Engineer: A phenylalanine stands out in this largely helical site on the target, an N-acetylmuramoyl-L-alanine amidase from Dokdonia. The target sequence is MRKKDIFKIYLTIGLLVWSCLNGAFAKAQSPSTSKKFKVVLDAGHGGDDSGNRGNGYYEKNIALDIVLAVGAELEKQKDVEVIYTRKKDVFIPLATRADIANEANADLFISVHCNSHSSQAKGTETFVMGIDKNEKNMRIAKKENAVILLEDNYEERYAGFDPNKPETMIGLELMQEEYLDQSLNLASFIEKEFTSAVRRSSRGVKQGPFWVLHRSVMPSVLVETGFLTNNEEGRFLNSNAGRVKMAKAISTAVTNYKKAIQATESITVAADAPVVNEPVRVEKSKIYKDVTFKVQLAASKRKLETKSYNFKGLKNVSRIKDGRLYKYYYEATSDYTLARRFLQDAKVKGYKEAFIVPFDKSNNKLQLKQVLK

The starting minibinder, 71 residues long, is RRERLDEIFEYYEKNPDVPWLIRRTNRGLRRLLRQGRLTKEHIRTGLRVFRLVGEPIPPEFRREFEAALRE

Predicted complex (target, then binder):
Amino acid sequence: MRKKDIFKIYLTIGLLVWSCLNGAFAKAQSPSTSKKFKVVLDAGHGGDDSGNRGNGYYEKNIALDIVLAVGAELEKQKDVEVIYTRKKDVFIPLATRADIANEANADLFISVHCNSHSSQAKGTETFVMGIDKNEKNMRIAKKENAVILLEDNYEERYAGFDPNKPETMIGLELMQEEYLDQSLNLASFIEKEFTSAVRRSSRGVKQGPFWVLHRSVMPSVLVETGFLTNNEEGRFLNSNAGRVKMAKAISTAVTNYKKAIQATESITVAADAPVVNEPVRVEKSKIYKDVTFKVQLAASKRKLETKSYNFKGLKNVSRIKDGRLYKYYYEATSDYTLARRFLQDAKVKGYKEAFIVPFDKSNNKLQLKQVLK
Amino acid sequence: RRERLDEIFEYYEKNPDVPWLIRRTNRGLRRLLRQGRLTKEHIRTGLRVFRLVGEPIPPEFRREFEAALRE
């Protein structure tokens, strides 16, 4: 490869990275116009990781075909954006799958897989993140997590996570509990379409300690489309007609879920608006010299990255260590009027107990009543 | 004001056996009702959530929603 071609590759990558960063930033700052519902589709396995096998076919190929068909159906909608973790037969590290969704600020993450068993076990099942003592669910989760052992440097990349002890997952559980209910609803939409539209046997919605679901910071599911080792399901999933039907079911479920969540959000936003009997004041700036107001969002023993995906889409989050806790603050301004607007923004996003904290020039906390006196 | 709608919205909001989308939506509808800001469009939106989720509405509840849409 010539140096000229290498240089073109670097320029192209640099422009793509710069555009992605600006696009994500612009999306976060865009008004309500043309916001797209963003779905990350993850075809399980790939490349040297074949996944499960059955009836002469590999999971990696079936998962890819289904994901591409789901994406094609969803992309017919102008208000939907689809992002793929892979579009061809390549290996994608497990961490990269979740990172793609997180960095995109995706609305949904959907991983597509095929099950296997030593028997003629059958049925679809859709997993959400959870610790479950069910041995079958745990075995499936351990198998899907074990792909990290194929990765170079996995101990560093996964912070010492042991795929054989998935109950030790620690991280963003507090933030992901809100997404659990949403994930359960998405999974229910998917399984309903499998039964009602495709007439498949359903094993229902399940919980399991899947690393990729744990890492994702949006409603997330792992879809087991059936057992490749079951004779009927294997033939069905290996057929073009079967894969098209499964993909249609998933895309319909996502579409209906999108419509339902958007309708629910419109009601919630309307109900969360300031009470009508409080006048909407056009307030002048109230600058307090040598004072910086910040909105405290949370306090935690965990050191979180201050990325918007960790704070319900809020940007300009900062972290301050205060004793044994890390405190997370939204925005910084000397204008108290603006700080109050930031407080309302945080509350609308779900930080109902957020409050304004003033700081002096030396970053010492002040008391708000004393500052406003 | 329709006290019957408040009871229906509360029933769904507080019912752990219905999907989260139904609970969340009825919480919002109830808050709008209590704020005096509930509109017919809000009620239509709520009914669309029931339909999309597939949550059945008992005939007596459906009559109350339909009555509210007619005034």

Analyst: That is the target's Phe189, which meets the binder's Leu21 and Val53. All structures and binding effects here are inferred by computation, not observed. Each step is compared with the template, the best design so far.

Engineer: The first step is p.Leu29Val + p.Arg37Ile. In the binder, Leu29 of helix 2 rests against the target's Ile267, and loop residue Arg37 hydrogen-bonds to the backbone of its Ala270. Which way would binding move?

Analyst: Sharply downward, the prediction says, with no reliable placement on the target. Valine has less reach and isoleucine cannot donate a side-chain hydrogen bond, so either edit could be responsible.

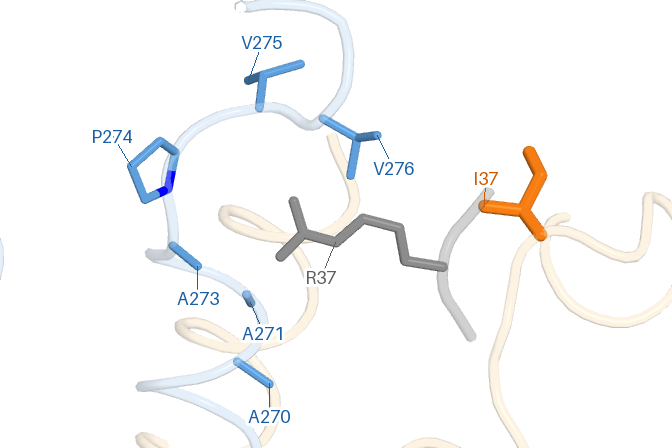
The binder's p.Arg37Ile, overlaid on the template pose near the target's Ala270 and Val275, with the old side chain gray, the new one orange and target residues blue. Here and below, any dashes link polar atoms that lie close in one sampled model; a bond that most other predictions lack is treated as absent in the text.

Engineer: In binder helix 2, Arg24 lies against the target's Thr264 and Thr25 hydrogen-bonds to it. What consequence does p.Arg24Gln + p.Thr25Val have?

Analyst: Predicted binding becomes much weaker, and the pose is uncertain. Valine keeps threonine's shape but lacks its hydroxyl, while glutamine is shorter than arginine and uncharged. Both may loosen the hold on Thr264.

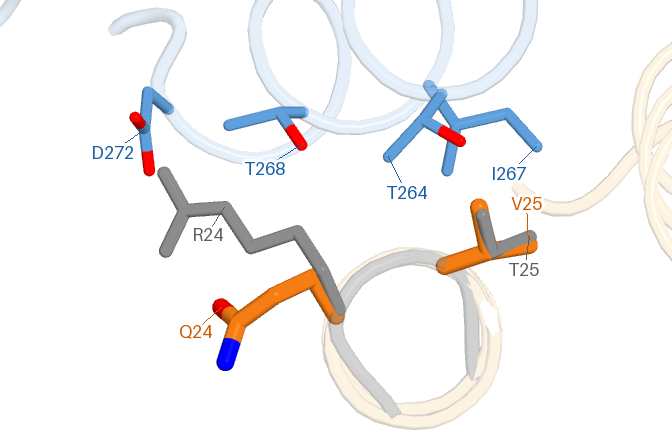
The edits p.Arg24Gln + p.Thr25Val, overlaid on the template pose beside the target's Thr264 and Thr268.

Engineer: Where does p.Pro19His + p.Arg24Gln stand? The binder's Pro19, in a loop, only grazes the target's Asn185, and Arg24 contacts its Thr264.

Analyst: Far behind the template in predicted binding, with no dependable pose. Two losses now share Gln24, which casts suspicion on it, but removing proline could also relax the loop leading into helix 2.

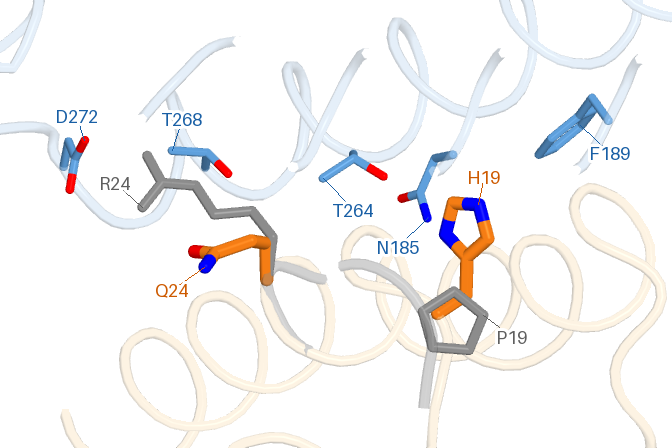
The edits p.Pro19His + p.Arg24Gln, overlaid on the template pose near the target's Asn185 and Thr264.

Engineer: Classify p.Gly28Phe + p.Leu32Tyr. In binder helix 2, Gly28 skims the target's Ile267 and Ala271, while Leu32 sits against its Ala270 and Ala271.

Analyst: Predicted binding is greatly decreased, and the binder finds no clear position. Glycine and alanine let helices approach closely, so two aromatic rings may simply not fit.

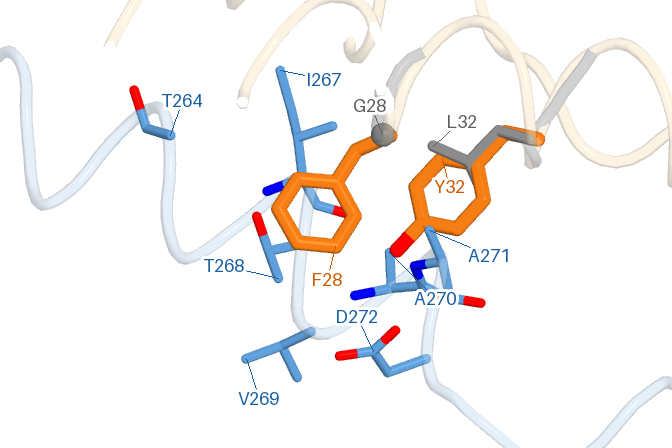
The edits p.Gly28Phe + p.Leu32Tyr, overlaid on the template pose by the target's Ile267, Ala270 and Ala271.

Engineer: Trp20, in binder helix 2, touches the target's Asp181, Gln182 and Ile261, with a backbone hydrogen bond to its Asn185. Is p.Trp20Tyr better, worse or the same?

Analyst: Worse, by prediction, and its contacts are uncertain. Tyrosine could make the same backbone bond, so the likelier loss is the broad indole surface that spans those three target residues.

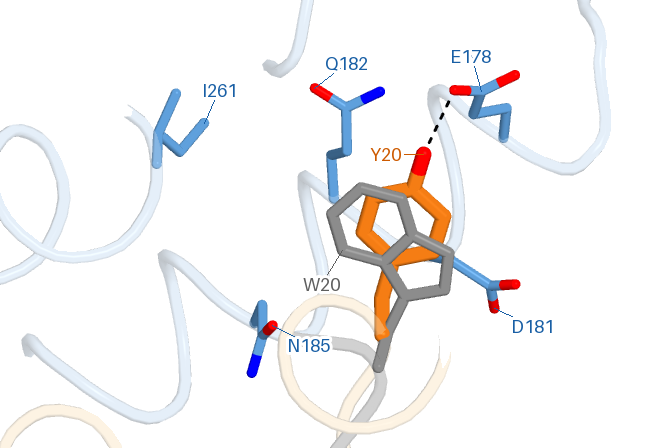
The edit p.Trp20Tyr among the target's Asp181, Gln182, Asn185 and Ile261.

Engineer: Lys14, in binder helix 1, has no lasting contact with the target. If the template acquires p.Lys14Gly, where does binding go?

Analyst: Steeply downward, most likely, as the model cannot settle on a pose. Contacts do not explain this. Glycine is a poor helix former and may unsettle the binder's own fold.

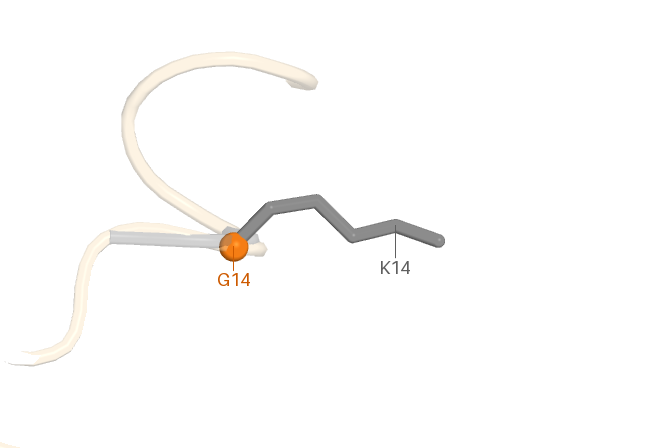
The edit p.Lys14Gly, overlaid on the template pose, with no target residue near enough to draw.

Engineer: What follows from p.Gly28Ser + p.Leu52Ile? The binder's Gly28 brushes the target's Ile267 and Ala271, and Leu52 in helix 3 leans on its Lys259 and Ala260.

Analyst: Computed binding becomes far weaker, without a trustworthy pose. Even serine might crowd position 28, or isoleucine's branch near the backbone might fit poorly at 52. The pairing leaves that open.

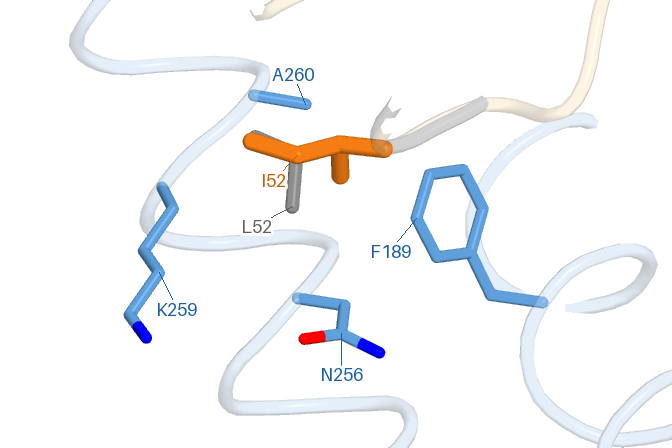
The edit p.Leu52Ile, overlaid on the template pose by the target's Lys259 and Ala260.

Engineer: Where does p.Arg48Glu + p.Arg62Leu stand? Arg48 in binder helix 3 just reaches the target's Ala263, and Arg62 in helix 4 has no persistent contact.

Analyst: Far ahead in predicted binding, so it becomes the template. Neither new residue holds a contact with the target, and the binder's Trp20 even loses its backbone bond to the target's Asn185, so contacts do not account for the gain. Removing two arginines may ease repulsion within this arginine-rich binder, but neither edit can be credited alone.

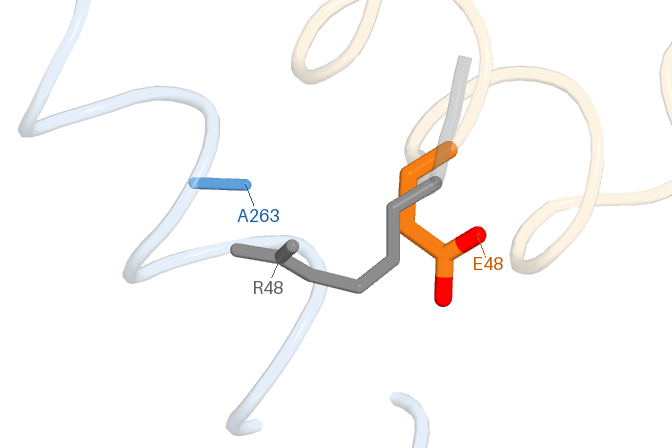
The edit p.Arg48Glu near the target's Ala263.

Engineer: Asn26, in binder helix 2, makes no regular contact with the target. How would you classify p.Asn26Ala on the new template?

Analyst: Predicted binding is increased, and this edit is carried forward too. Ala26 also stays clear of the target, but the backbone bond from the binder's Trp20 to the target's Asn185 returns. Alanine favors helices more than asparagine does, so it may steady the helix bearing most of the interface.

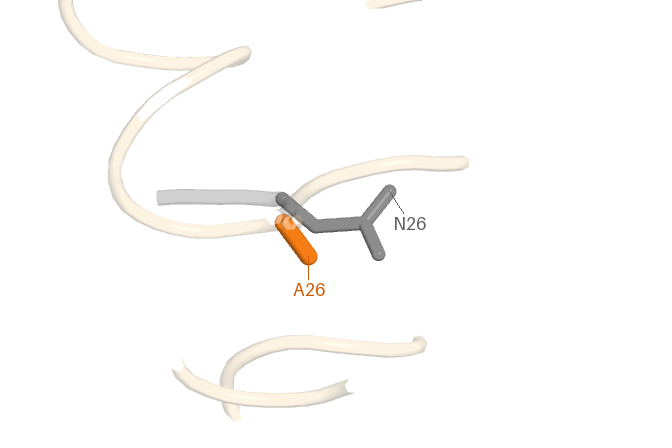
The edit p.Asn26Ala, with no target residue within drawing range.

Engineer: In binder helix 2, Arg31 and Gln35 both hydrogen-bond to the backbone of the target's Ala271. Arg31 also lies against that residue and forms a salt bridge with the target's Asp272. How does p.Arg31Phe + p.Gln35Val compare?

Analyst: Much worse in the prediction, with no convincing pose. Neither new side chain can donate a hydrogen bond or pair with aspartate, which probably releases this end of the site.

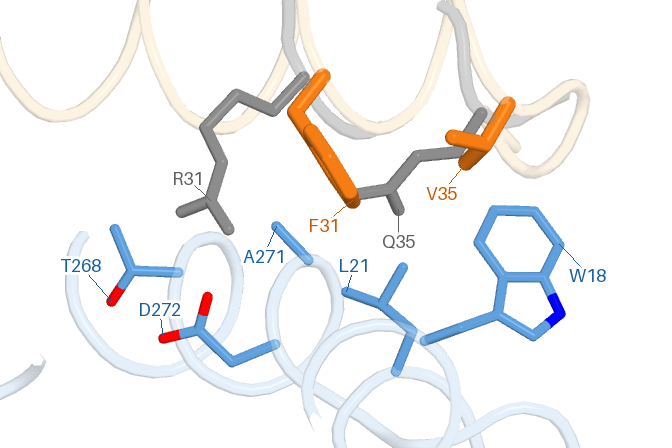
The edits p.Arg31Phe + p.Gln35Val near the target's Thr268, Ala271 and Asp272.

Engineer: Suppose the template acquires p.Gln35Ser + p.Val49Phe. The binder's Gln35 bonds to the target's Ala271 backbone, and Val49 in helix 3 touches its Ala263. Which way does binding move?

Analyst: A long way down, most likely, and the placement is doubtful. Serine may be too short to keep the bond, and phenylalanine too bulky against Ala263.

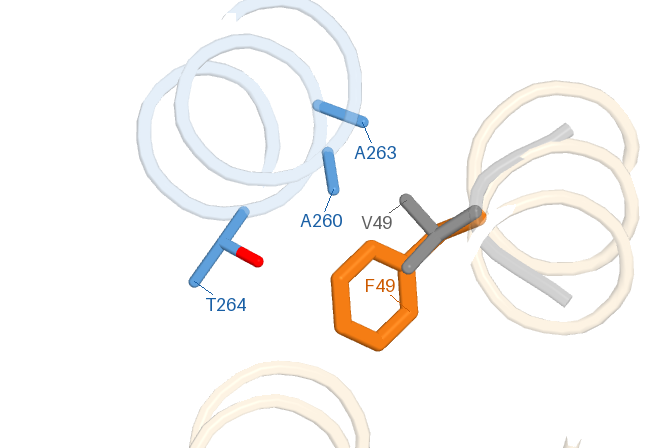
The edit p.Val49Phe by the target's Ala260, Ala263 and Thr264.

Engineer: The binder's Thr25 hydrogen-bonds to the target's Thr264. What does p.Thr25Ser do?

Analyst: Predicted binding becomes weaker. Ser25 still touches Thr264, but the hydrogen bond is gone. Threonine's methyl probably helps aim the hydroxyl. Together with the earlier valine variant, this suggests that both groups matter, though only serine appears alone.

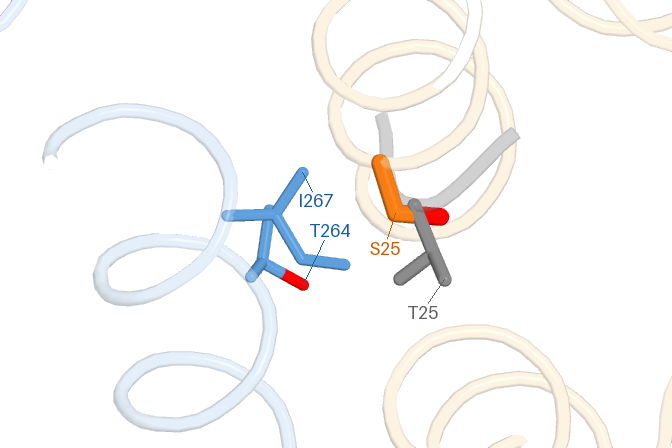
The edit p.Thr25Ser beside the target's Thr264 and Ile267.

Engineer: Leu21, in binder helix 2, nestles among the target's Asn185, Phe189, Tyr257, Ala260 and Ile261, with a backbone bond to Asn185. The binder's Gly28 lightly touches the target's Ile267 and Ala271. Where does p.Leu21Met + p.Gly28Leu stand?

Analyst: Far behind, as computed, with its pose unresolved. Flexible methionine may fill that mostly hydrophobic pocket less snugly. Phenylalanine, serine and leucine at 28 all accompany large losses, which suggests tight space, though each has a partner edit.

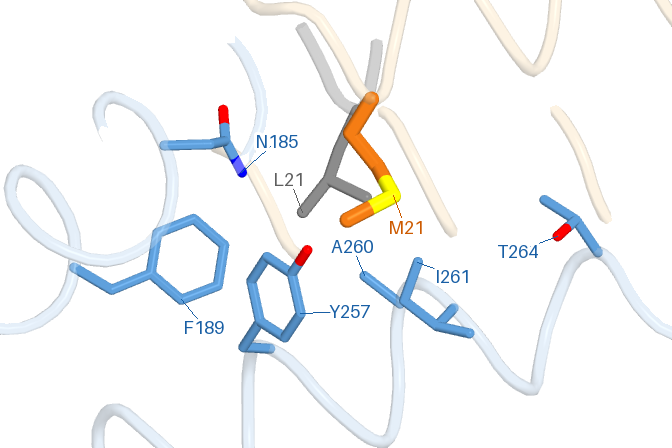
The edit p.Leu21Met among the target's Asn185, Phe189, Tyr257, Ala260 and Ile261.

Engineer: Classify p.Thr45Phe + p.Leu52Phe. In binder helix 3, Thr45 meets the target's Ala263 and Ile267, while Leu52 now contacts its Asn256, Lys259 and Ala260.

Analyst: Expected binding is heavily decreased, and no firm pose emerges. The rings may wedge the helices apart. The earlier isoleucine variant hints that shape matters at 52 as well as size, but neither step isolates it.

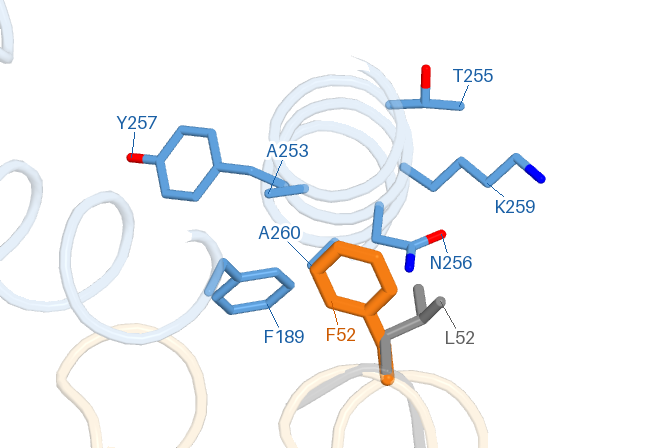
The edit p.Leu52Phe, overlaid on the template pose near the target's Asn256, Lys259 and Ala260.

Engineer: The binder's Leu32 covers the target's Ala270 and Ala271, and Gln35 bonds to that Ala271 backbone. Is p.Leu32Val + p.Gln35Val better, worse or the same?

Analyst: Far worse, by prediction. Val32 still touches both alanines, but Val35 has no stable contact. The binder's Arg31 also loses its bond to Ala271, and its Val49 leaves the target's Ala263. Two valines, less suited to a helix, may shift the fit beyond the edited positions.

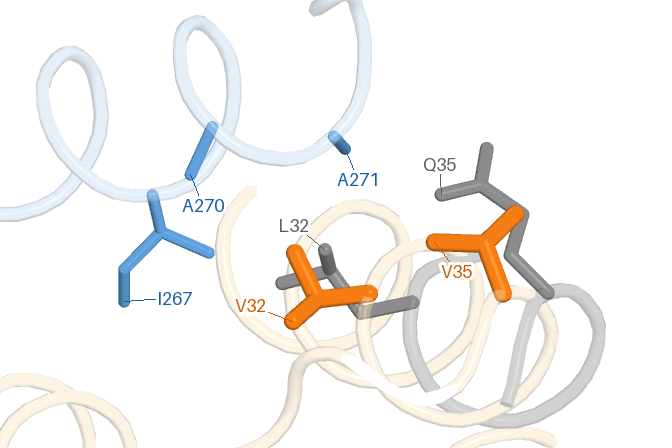
The edits p.Leu32Val + p.Gln35Val beside the target's Ile267, Ala270 and Ala271.

Engineer: Which design is best overall?

Analyst: The one carrying p.Asn26Ala + p.Arg48Glu + p.Arg62Leu, predicted to bind far better than the start, with a confidently modelled interface. Its sequence is RRERLDEIFEYYEKNPDVPWLIRRTARGLRRLLRQGRLTKEHIRTGLEVFRLVGEPIPPEFLREFEAALRE

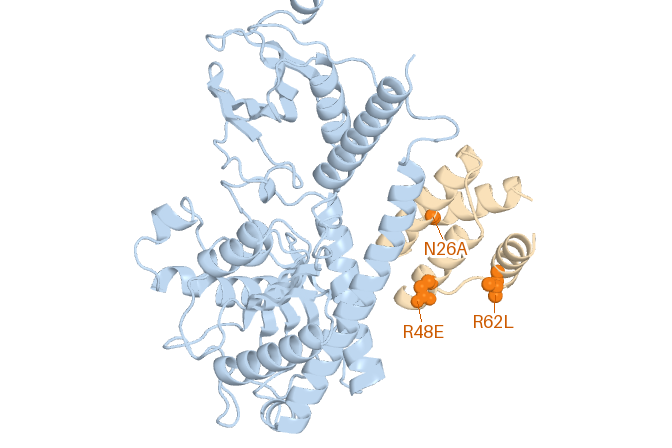
The final complex, with the target pale blue, the binder pale orange and the side chains changed from the start as orange spheres.

Engineer: What does this target want from a binder?

Analyst: The predictions favor a broad tryptophan at binder position 20 and a leucine at 21 in the pocket by the target's Phe189, both with backbone bonds to its Asn185. They favor threonine at 25 to bond with the target's Thr264. The tryptophan and threonine have the most direct support, from single edits.

In the final model, the binder's Arg23 and Arg31 pair with the target's Asp181 and Asp272, and its Arg24 lies on the target's Thr264. Long hydrogen-bond donors at binder positions 31, 35 and 37 hold the target backbone around Ala270 to Ala273. The binder's Leu29, Leu32, Thr45, Val49 and Leu52 supply modestly sized packing against the target's alanine-rich helix.

The predictions argue against new aromatic bulk along that helix, enlarging the binder's Gly28 or removing those donors, although that evidence comes from paired edits. They also disfavor glycine at 14 in helix 1. The predicted gains come from keeping the main contacts and editing around them, possibly by giving the binder steadier helices and less crowded positive charge.